The target is a DUF6265 domain-containing protein from Chitinophaga.

Target sequence: MKQFLFTCVLVAFAAFASGQSANDFQKLEWLVGKWIKVNTKPGRSGFERWESTNPGSMKGLGLTLNGSDTVFIERLQLLARDNAIYYVADVGENKTLTYFKLTSISNNGFTCEDPNHDFPRKIVYELAGKKLKVTTSGNGKSTDFFFEKE

Starting binder sequence: MSKVYFNTKGYSEEQLEELEELMRELMEEKRERGDNDPPTDDDVTKVMEYLLPASALAFRVER

Structure prediction before any mutation:
């Protein structure tokens, strides 16, 4: 009786643990689509666009524009791997990838962190209906970016 | 030192021009409010917030 109950608990725990990052990644499906930056100066615009690529994978693109001219392009990924989820960005002049580990995930947002990055060290996505707030923070500073879904 | 410093290494000429234009616009807004002080670190940070996508991954910290 004890071994049978212990076996059932282990099987439940193992099944739950083996599916956790895949289940958590499904919570991010709201992000797919185009998000228009709303806190820009007149004549300027920006957006962030996310699309699913493979199970457990999304790619993101962030742009800022002045008129029709693209000023900045940032390429991003969300990847489920090694029983975790990572927000991945190409940073620095050496074109190395930086991995921010997701430390909090819900159907309404996520938090990701890399304490070894200079700035930001933490990025938070918060969903409210068709509105998205992205907060970047570190070293006692923080910055908010606001979007609405197209 | 917990300052966030501005580093434009690797920026294109177009990105630098946009940065300069945003700075001029922000300083004009300050002057219209009666603030004639020179640019501060906070002013530079605000300009970078307008310039950059949300990830702020081009936002650099100098020591």
């Amino acid at each position: 009786m004890k071994q049978f109950l212990f076996t059932c608990v282990l099987v439940a725990f193992a099944a739950f643990a083996s599916g956790q990052s895949a289940n958590d990644f499904q919570k991010l499906e709201w992000l797919v689509g185009k998000w228009i930056k709303v806190n820009t100066k007149p004549g300027r615009s920006g957006f962030e666009r996310w699309e699913s690529t493979n199970p457990g994978s999304m790619k993101g693109l962030g742009l800022t524009l002045n008129g029709s001219d693209t000023v900045f392009i940032e390429r991003l990924q969300l990847l489920a791997r090694d029983n975790a989820i990572y927000y991945v960005a190409d940073v620095g002049e050496n074109k190395t990838l930086t991995y921010f580990k997701l430390t909090s995930i819900s159907n309404n947002g996520f938090t990701c962190e890399d304490p070894n990055h200079d700035f930001p060290r933490k990025i938070v996505y918060e969903l409210a209906g068709k509105k998205l707030k992205v907060t970047t923070s570190g070293n006692g500073k923080s910055t908010d970016f606001f979007f609405e879904k197209e | 030192m917990s300052k966030v410093y501005f580093n434009t290494k690797g920026y294109s000429e177009e990105q630098l021009e946009e940065l300069e234009e945003l700075m001029r616009e922000l300083m004009e807004e300050k002057r219209e409010r009666g603030d004639n002080d020179p640019p501060t670190d906070d002013d530079v940070t605000k300009v970078m917030e307008y310039l950059l996508p949300a990830s702020a991954l081009a936002f650099r910290v100098e020591r």

All structures here are computed, as is every verdict on whether an edit strengthens, weakens or maintains binding; nothing is measured.

## Round 1: Pro53Met

Pro53Met is predicted to be strongly deleterious. In the starting design, this binder loop proline rests against the target's Gly62, Leu63, Thr64, Phe72 and Glu74, whereas the methionine variant cannot be placed reliably. Proline restricts the backbone, so a flexible replacement may cost the loop its shape. The starting design stays.

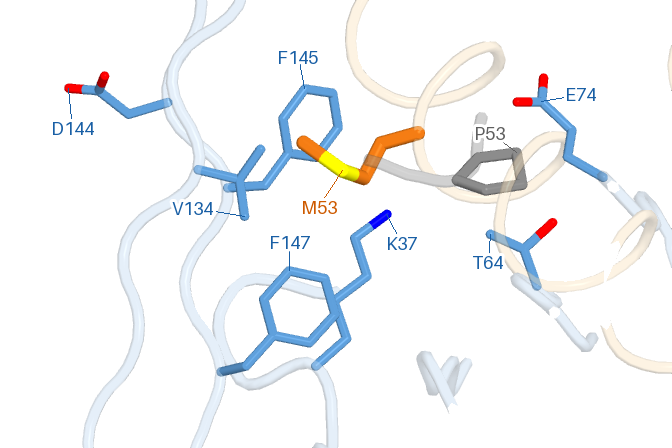
Pro53Met overlaid on the earlier pose, with the old side chain gray, the new one orange, and target residues including Thr64, Glu74 and Phe145 blue. Only one of the repeated predictions is pictured each time, with dashes for its possible hydrogen bonds; the description keeps to bonds found in a majority of the models.

## Round 2: Leu57Pro

With Leu57Pro, predicted affinity falls sharply, and the edit is dropped. Leu57, further along the same binder loop, lies against the target's nonpolar Ala89, Val91 and Phe100. The variant has no dependable pose, perhaps because proline both shortens the hydrophobic reach and constrains the backbone.

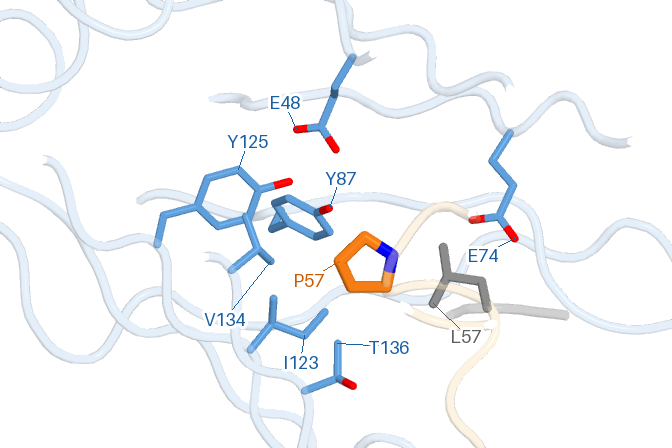
Leu57Pro overlaid on the earlier pose, with target residues including Tyr87, Ile123 and Tyr125.

## Round 3: Leu52His

Leu52His is predicted to bind more tightly and becomes the best design so far. The loop leucine touches target Phe72 and makes a backbone hydrogen bond to target Lys37. Histidine instead hydrogen-bonds to the target's Glu48 and sits against Gly62 and Glu74. A polar ring that can donate hydrogen bonds plausibly suits this acidic patch.

The pose also shifts, so the gain may not be purely local. Binder Leu19 now meets target Phe72, and binder Tyr50 reaches target Asn39 and Thr40. Binder Glu25 no longer leans on target Lys41, and binder Leu51 loses its backbone hydrogen bond to target Thr64. Binder Pro53 moves from the target's Gly62 to its Val134, Phe145 and Phe147.

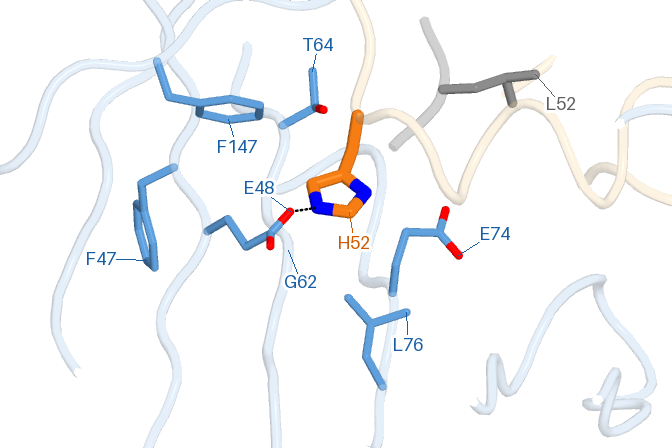
Leu52His, with the old binder overlaid on the new pose and target residues including Glu48, Gly62 and Glu74.

## Round 4: Glu18Lys

A large decrease in predicted affinity follows Glu18Lys, so glutamate stays. From the binder's first helix, Glu18 forms a salt bridge with the target's Arg44, hydrogen-bonds to Asn66 and touches Val71 and Phe72. The lysine variant finds no convincing placement, probably because reversing the charge turns attraction to Arg44 into repulsion.

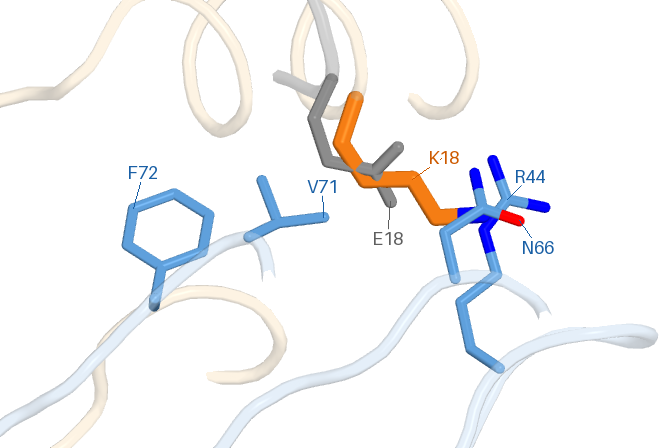
Glu18Lys overlaid on the earlier pose, with target Arg44, Asn66, Val71 and Phe72.

## Round 5: Ala54Trp

Ala54Trp is predicted to bind far more weakly than the best design so far and is not kept. The loop alanine touches only target Glu74. Tryptophan also reaches the target's Leu76, Tyr87, Ala89, Val91, Phe100 and Ile123, and hydrogen-bonds to Tyr87. Binder His52 gains target Phe147, while binder Leu57 loses Phe100. The bulky ring may crowd the loop, but the contacts alone do not explain so large a loss.

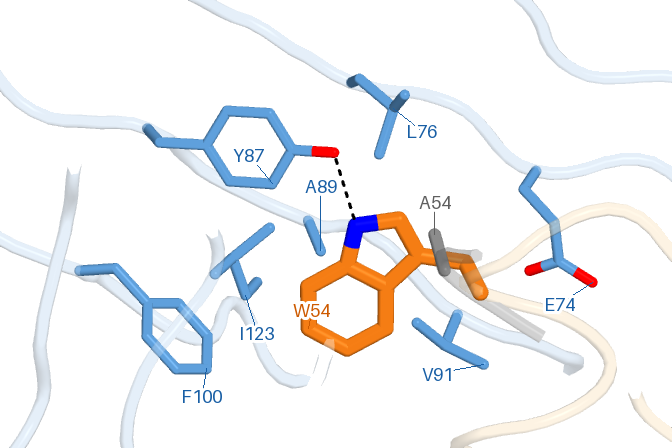
Ala54Trp with target residues including Glu74, Tyr87, Val91 and Phe100.

## Round 6: Pro53Phe

The prediction for Pro53Phe is strongly deleterious, and proline is retained. Binder Pro53 now occupies the hydrophobic patch of target Val134, Phe145 and Phe147. An aromatic ring is chemically compatible with these neighbours, yet no trustworthy pose emerges. This suggests that proline's compact shape or backbone restraint matters more than added nonpolar surface.

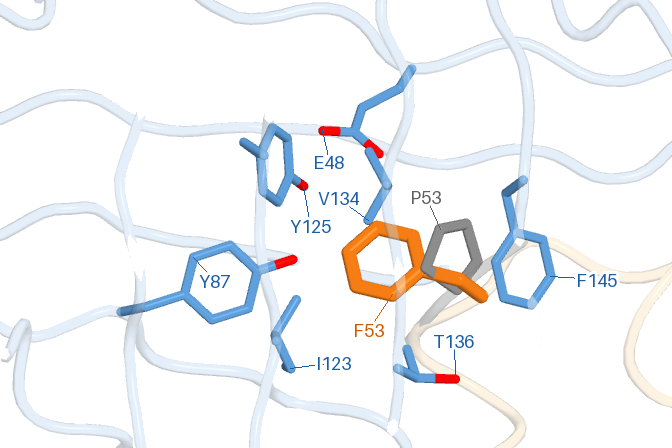
Pro53Phe with target residues including Tyr125, Val134 and Phe145.

## Round 7: Leu57Pro

Leu57Pro, now made in the design carrying His52, again greatly lowers predicted affinity and is discarded. In the shifted pose, binder Leu57 contacts the target's Val91, Phe100 and Pro120; with proline, the binder's placement is uncertain. Both poses appear to need leucine's nonpolar reach, a backbone geometry that proline cannot adopt, or both.

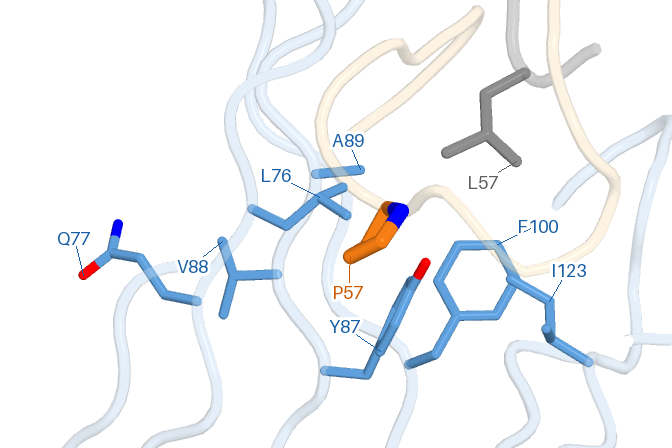
Leu57Pro overlaid on the earlier pose, with target residues including Tyr87, Ala89 and Phe100.

## Round 8: Phe59Tyr

Phe59Tyr is predicted to be beneficial and joins Leu52His in the best design so far. Either ring at this binder loop position only grazes target Phe119, and the added hydroxyl has no evident target partner. Elsewhere, binder Lys9 gains contact with target Glu93, but the local contacts do not explain the improvement.

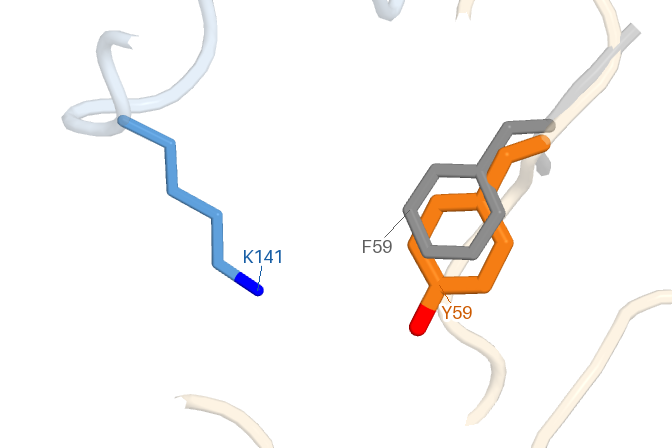
Phe59Tyr with target Lys141.

## Round 9: Leu19Ala

Predicted affinity drops steeply with Leu19Ala, so leucine stays. Leu19, on the binder's first helix, leans on target Phe72, while alanine makes no consistent target contact. Binder His52 also loses a backbone hydrogen bond to target Thor64, and binder Ser55 no longer rests against target Glu74. The hydrophobic contact from the helix may therefore help seat the loop too.

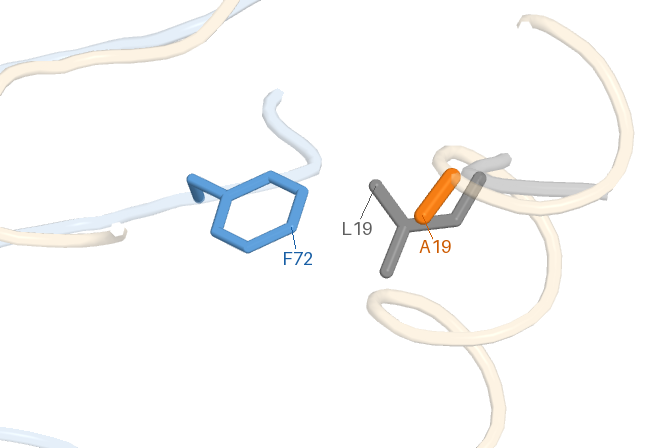
Leu19Ala with target Phe72.

## Round 10: Leu22Ile

Leu22Ile is predicted to be neutral, leaving the best design so far unchanged. Leucine, on the binder's first helix, lies against the target's Lys41 and Arg44, whose long side chains offer nonpolar stems. Isoleucine keeps only the Lys41 contact, which suggests that touching Arg44 from this position is dispensable.

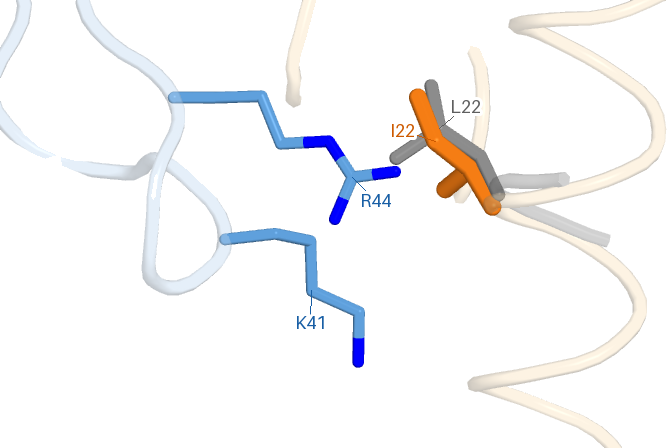
Leu22Ile with target Lys41 and Arg44.

## Round 11: Glu49Asp

The Glu49Asp variant is predicted to bind much more weakly and is set aside. Glu49, on the binder's second helix, makes a backbone hydrogen bond to target Lys37, and the aspartate variant has no reliable pose. Holding the charge closer to the backbone might disturb the helix, but the original contact does not account for the loss.

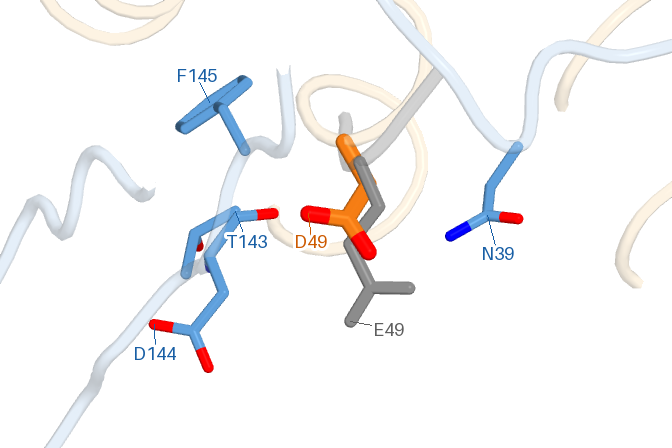
Glu49Asp with target Asn39, Thr143, Asp144 and Phe145.

## Round 12: Glu49Gln

Glu49Gln leaves predicted affinity about the same and is not carried forward. Glutamine keeps the backbone hydrogen bond to the target's Lys37, touches Thr143 and hydrogen-bonds to the backbone of Asp144. Binder Glu25 also settles back against target Lys41. Removing the charge and adding these contacts brings no evident net benefit.

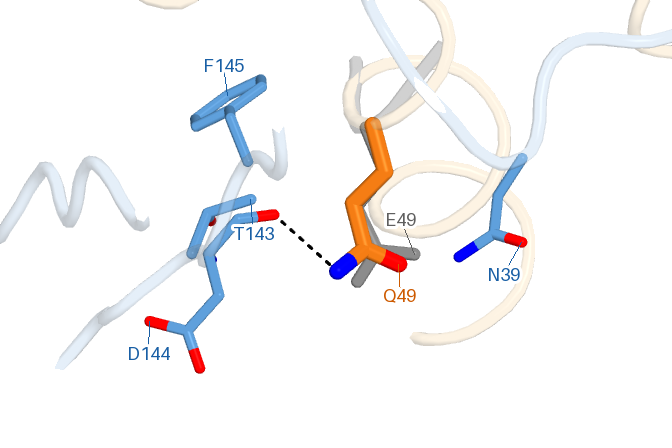
Glu49Gln with target Asn39, Thr143, Asp144 and Phe145.

## Round 13: Pro53Val

Pro53Val is predicted to be highly deleterious, and proline remains. Valine is nonpolar and close to proline in size, so it might seem suited to the target's Val134, Phe145 and Phe147. Even so, the variant cannot be positioned with confidence. This points to a role for proline's ring in shaping the binder loop, beyond simply being small.

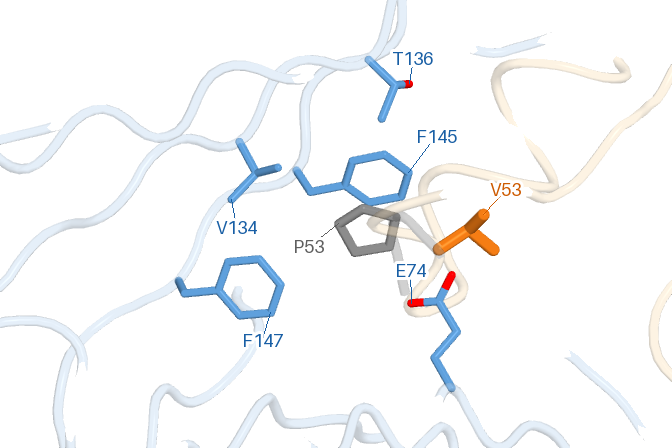
Pro53Val with target residues including Val134, Phe145 and Phe147.

## Round 14: Glu49Ser

Predicted affinity increases with Glu49Ser, which joins Leu52His and Phe59Tyr in the best design so far. Serine makes the same backbone hydrogen bond to target Lys37 as glutamate, so the contacts leave the gain unexplained. Given the aspartate and glutamine results, neither shortening nor neutralizing the side chain seems sufficient alone. Being both small and uncharged may be what helps.

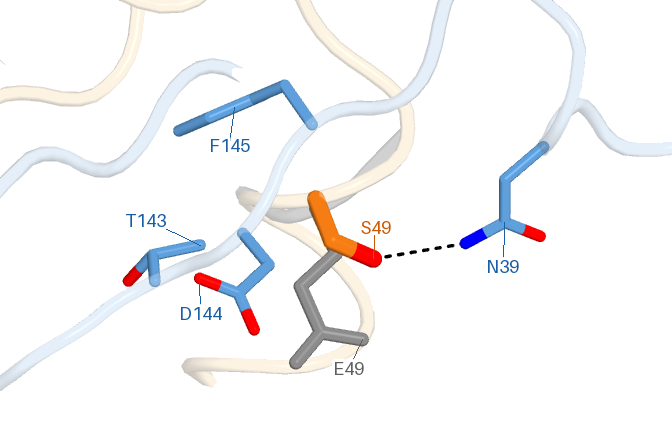
Glu49Ser with target Asn39, Thr143, Asp144 and Phe145.

## Round 15: Ala56Arg

With Ala56Arg, the binder is predicted to bind far more weakly, and alanine is kept. The loop alanine sits against target Phe145, whereas arginine only brushes target Val91. Binder Leu51 gains a backbone hydrogen bond to target Lys37, but binder His52 loses its own to target Thr64. The binder's Tyr50 and Ser55 also part from target Asn39 and Phe72, respectively. A long, charged side chain probably fits this nonpolar spot poorly and displaces the loop.

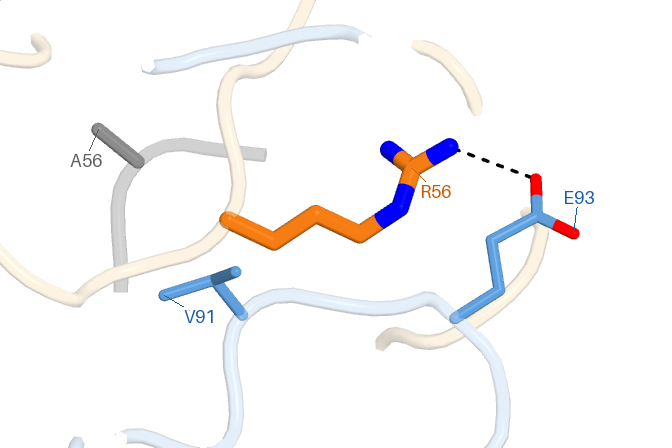
Ala56Arg, with the old binder overlaid on the new pose and target Val91 and Glu93.

## Round 16: Pro53Leu

Pro53Leu brings a large fall in predicted affinity and is rejected. Leucine still touches the target's Val134 and Phe145 but misses Phe147, which binder His52 picks up. Binder Gly10 gains a backbone-to-backbone hydrogen bond with target Glu93, and binder Glu18 meets target Phe72. However, the binder's Tyr50 and Ser55 no longer rest on target Asn39 and Glu74, respectively. As with methionine, phenylalanine and valine, hydrophobicity appears unable to replace proline's geometry.

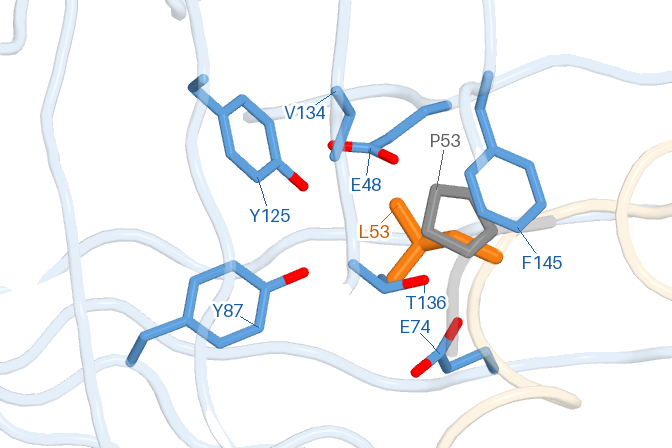
Pro53Leu with target residues including Glu74, Val134 and Phe145.

## Round 17: Ser55Val

Ser55Val is predicted to be deleterious, so serine stays. Both residues at this binder loop position touch the target's Phe72 and Glu74, but only serine hydrogen-bonds to Glu74. Losing that hydroxyl beside a carboxylate is a likely cost. The loop also adjusts: binder Leu51 gains a backbone hydrogen bond to target Lys37, binder His52 loses one to target Thr64, and binder Ala56 leaves target Phe145.

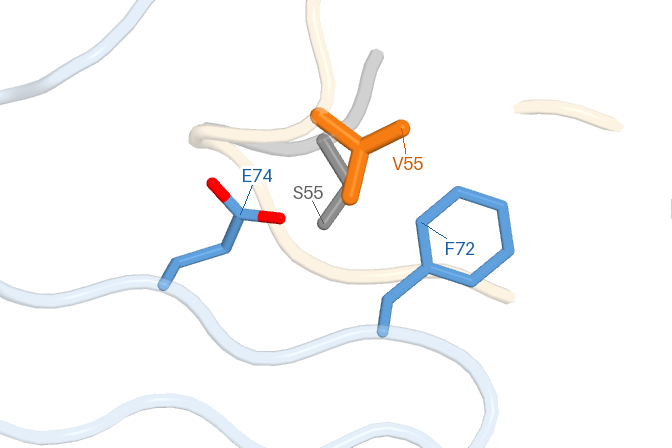
Ser55Val with target Phe72 and Glu74.

## The final design and what the target wants

The best design overall carries Glu49Ser, Leu52His and Phe59Tyr. It is predicted to bind far more tightly than the starting design, with a confidently modelled interface.

Final binder sequence: MSKVYFNTKGYSEEQLEELEELMRELMEEKRERGDNDPPTDDDVTKVMSYLHPASALAYRVER

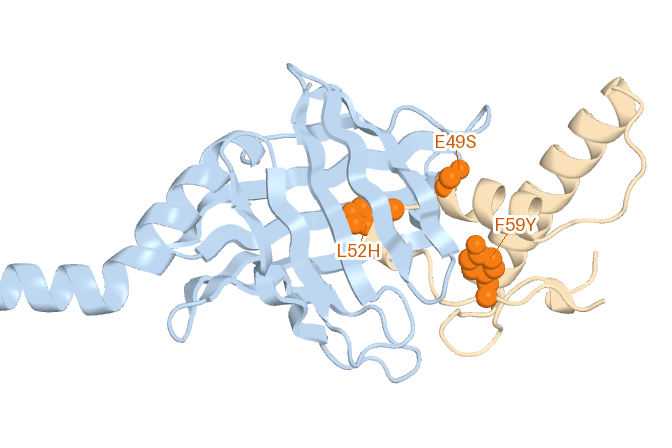
The whole final complex, with the target pale blue, the binder pale orange and the side chains that differ from the start as orange spheres.

The predictions favor a precisely shaped binder loop lying against the target's strands. On the polar side, they favor histidine at 52 and serine at 55, hydrogen-bonding to target Glu48 and Glu74, respectively. On the nonpolar side, they favor proline at 53 against target Val134, Phe145 and Phe147, alanine at 56 against Phe145, and leucine at 57 against target Val91. Alanine is much preferred to tryptophan at 54, despite making fewer contacts.

On the binder's first helix, they favor glutamate at 18 facing target Arg44 and a substantial hydrophobic residue at 19 against target Phe72, while 22 accepts leucine or isoleucine. The binder's Glu21, Glu25 and Glu29 form modelled salt bridges with target Arg44 or Lys41, though no edit tests them. Serine at 49 and tyrosine at 59 are preferred for reasons the contacts leave unclear.

The changes to avoid, according to the predictions, are replacing binder Pro53, adding bulk at 54 or 56, putting proline at 57 or aspartate at 49, reversing the charge at 18, trimming Leu19, and removing the hydroxyl at 55.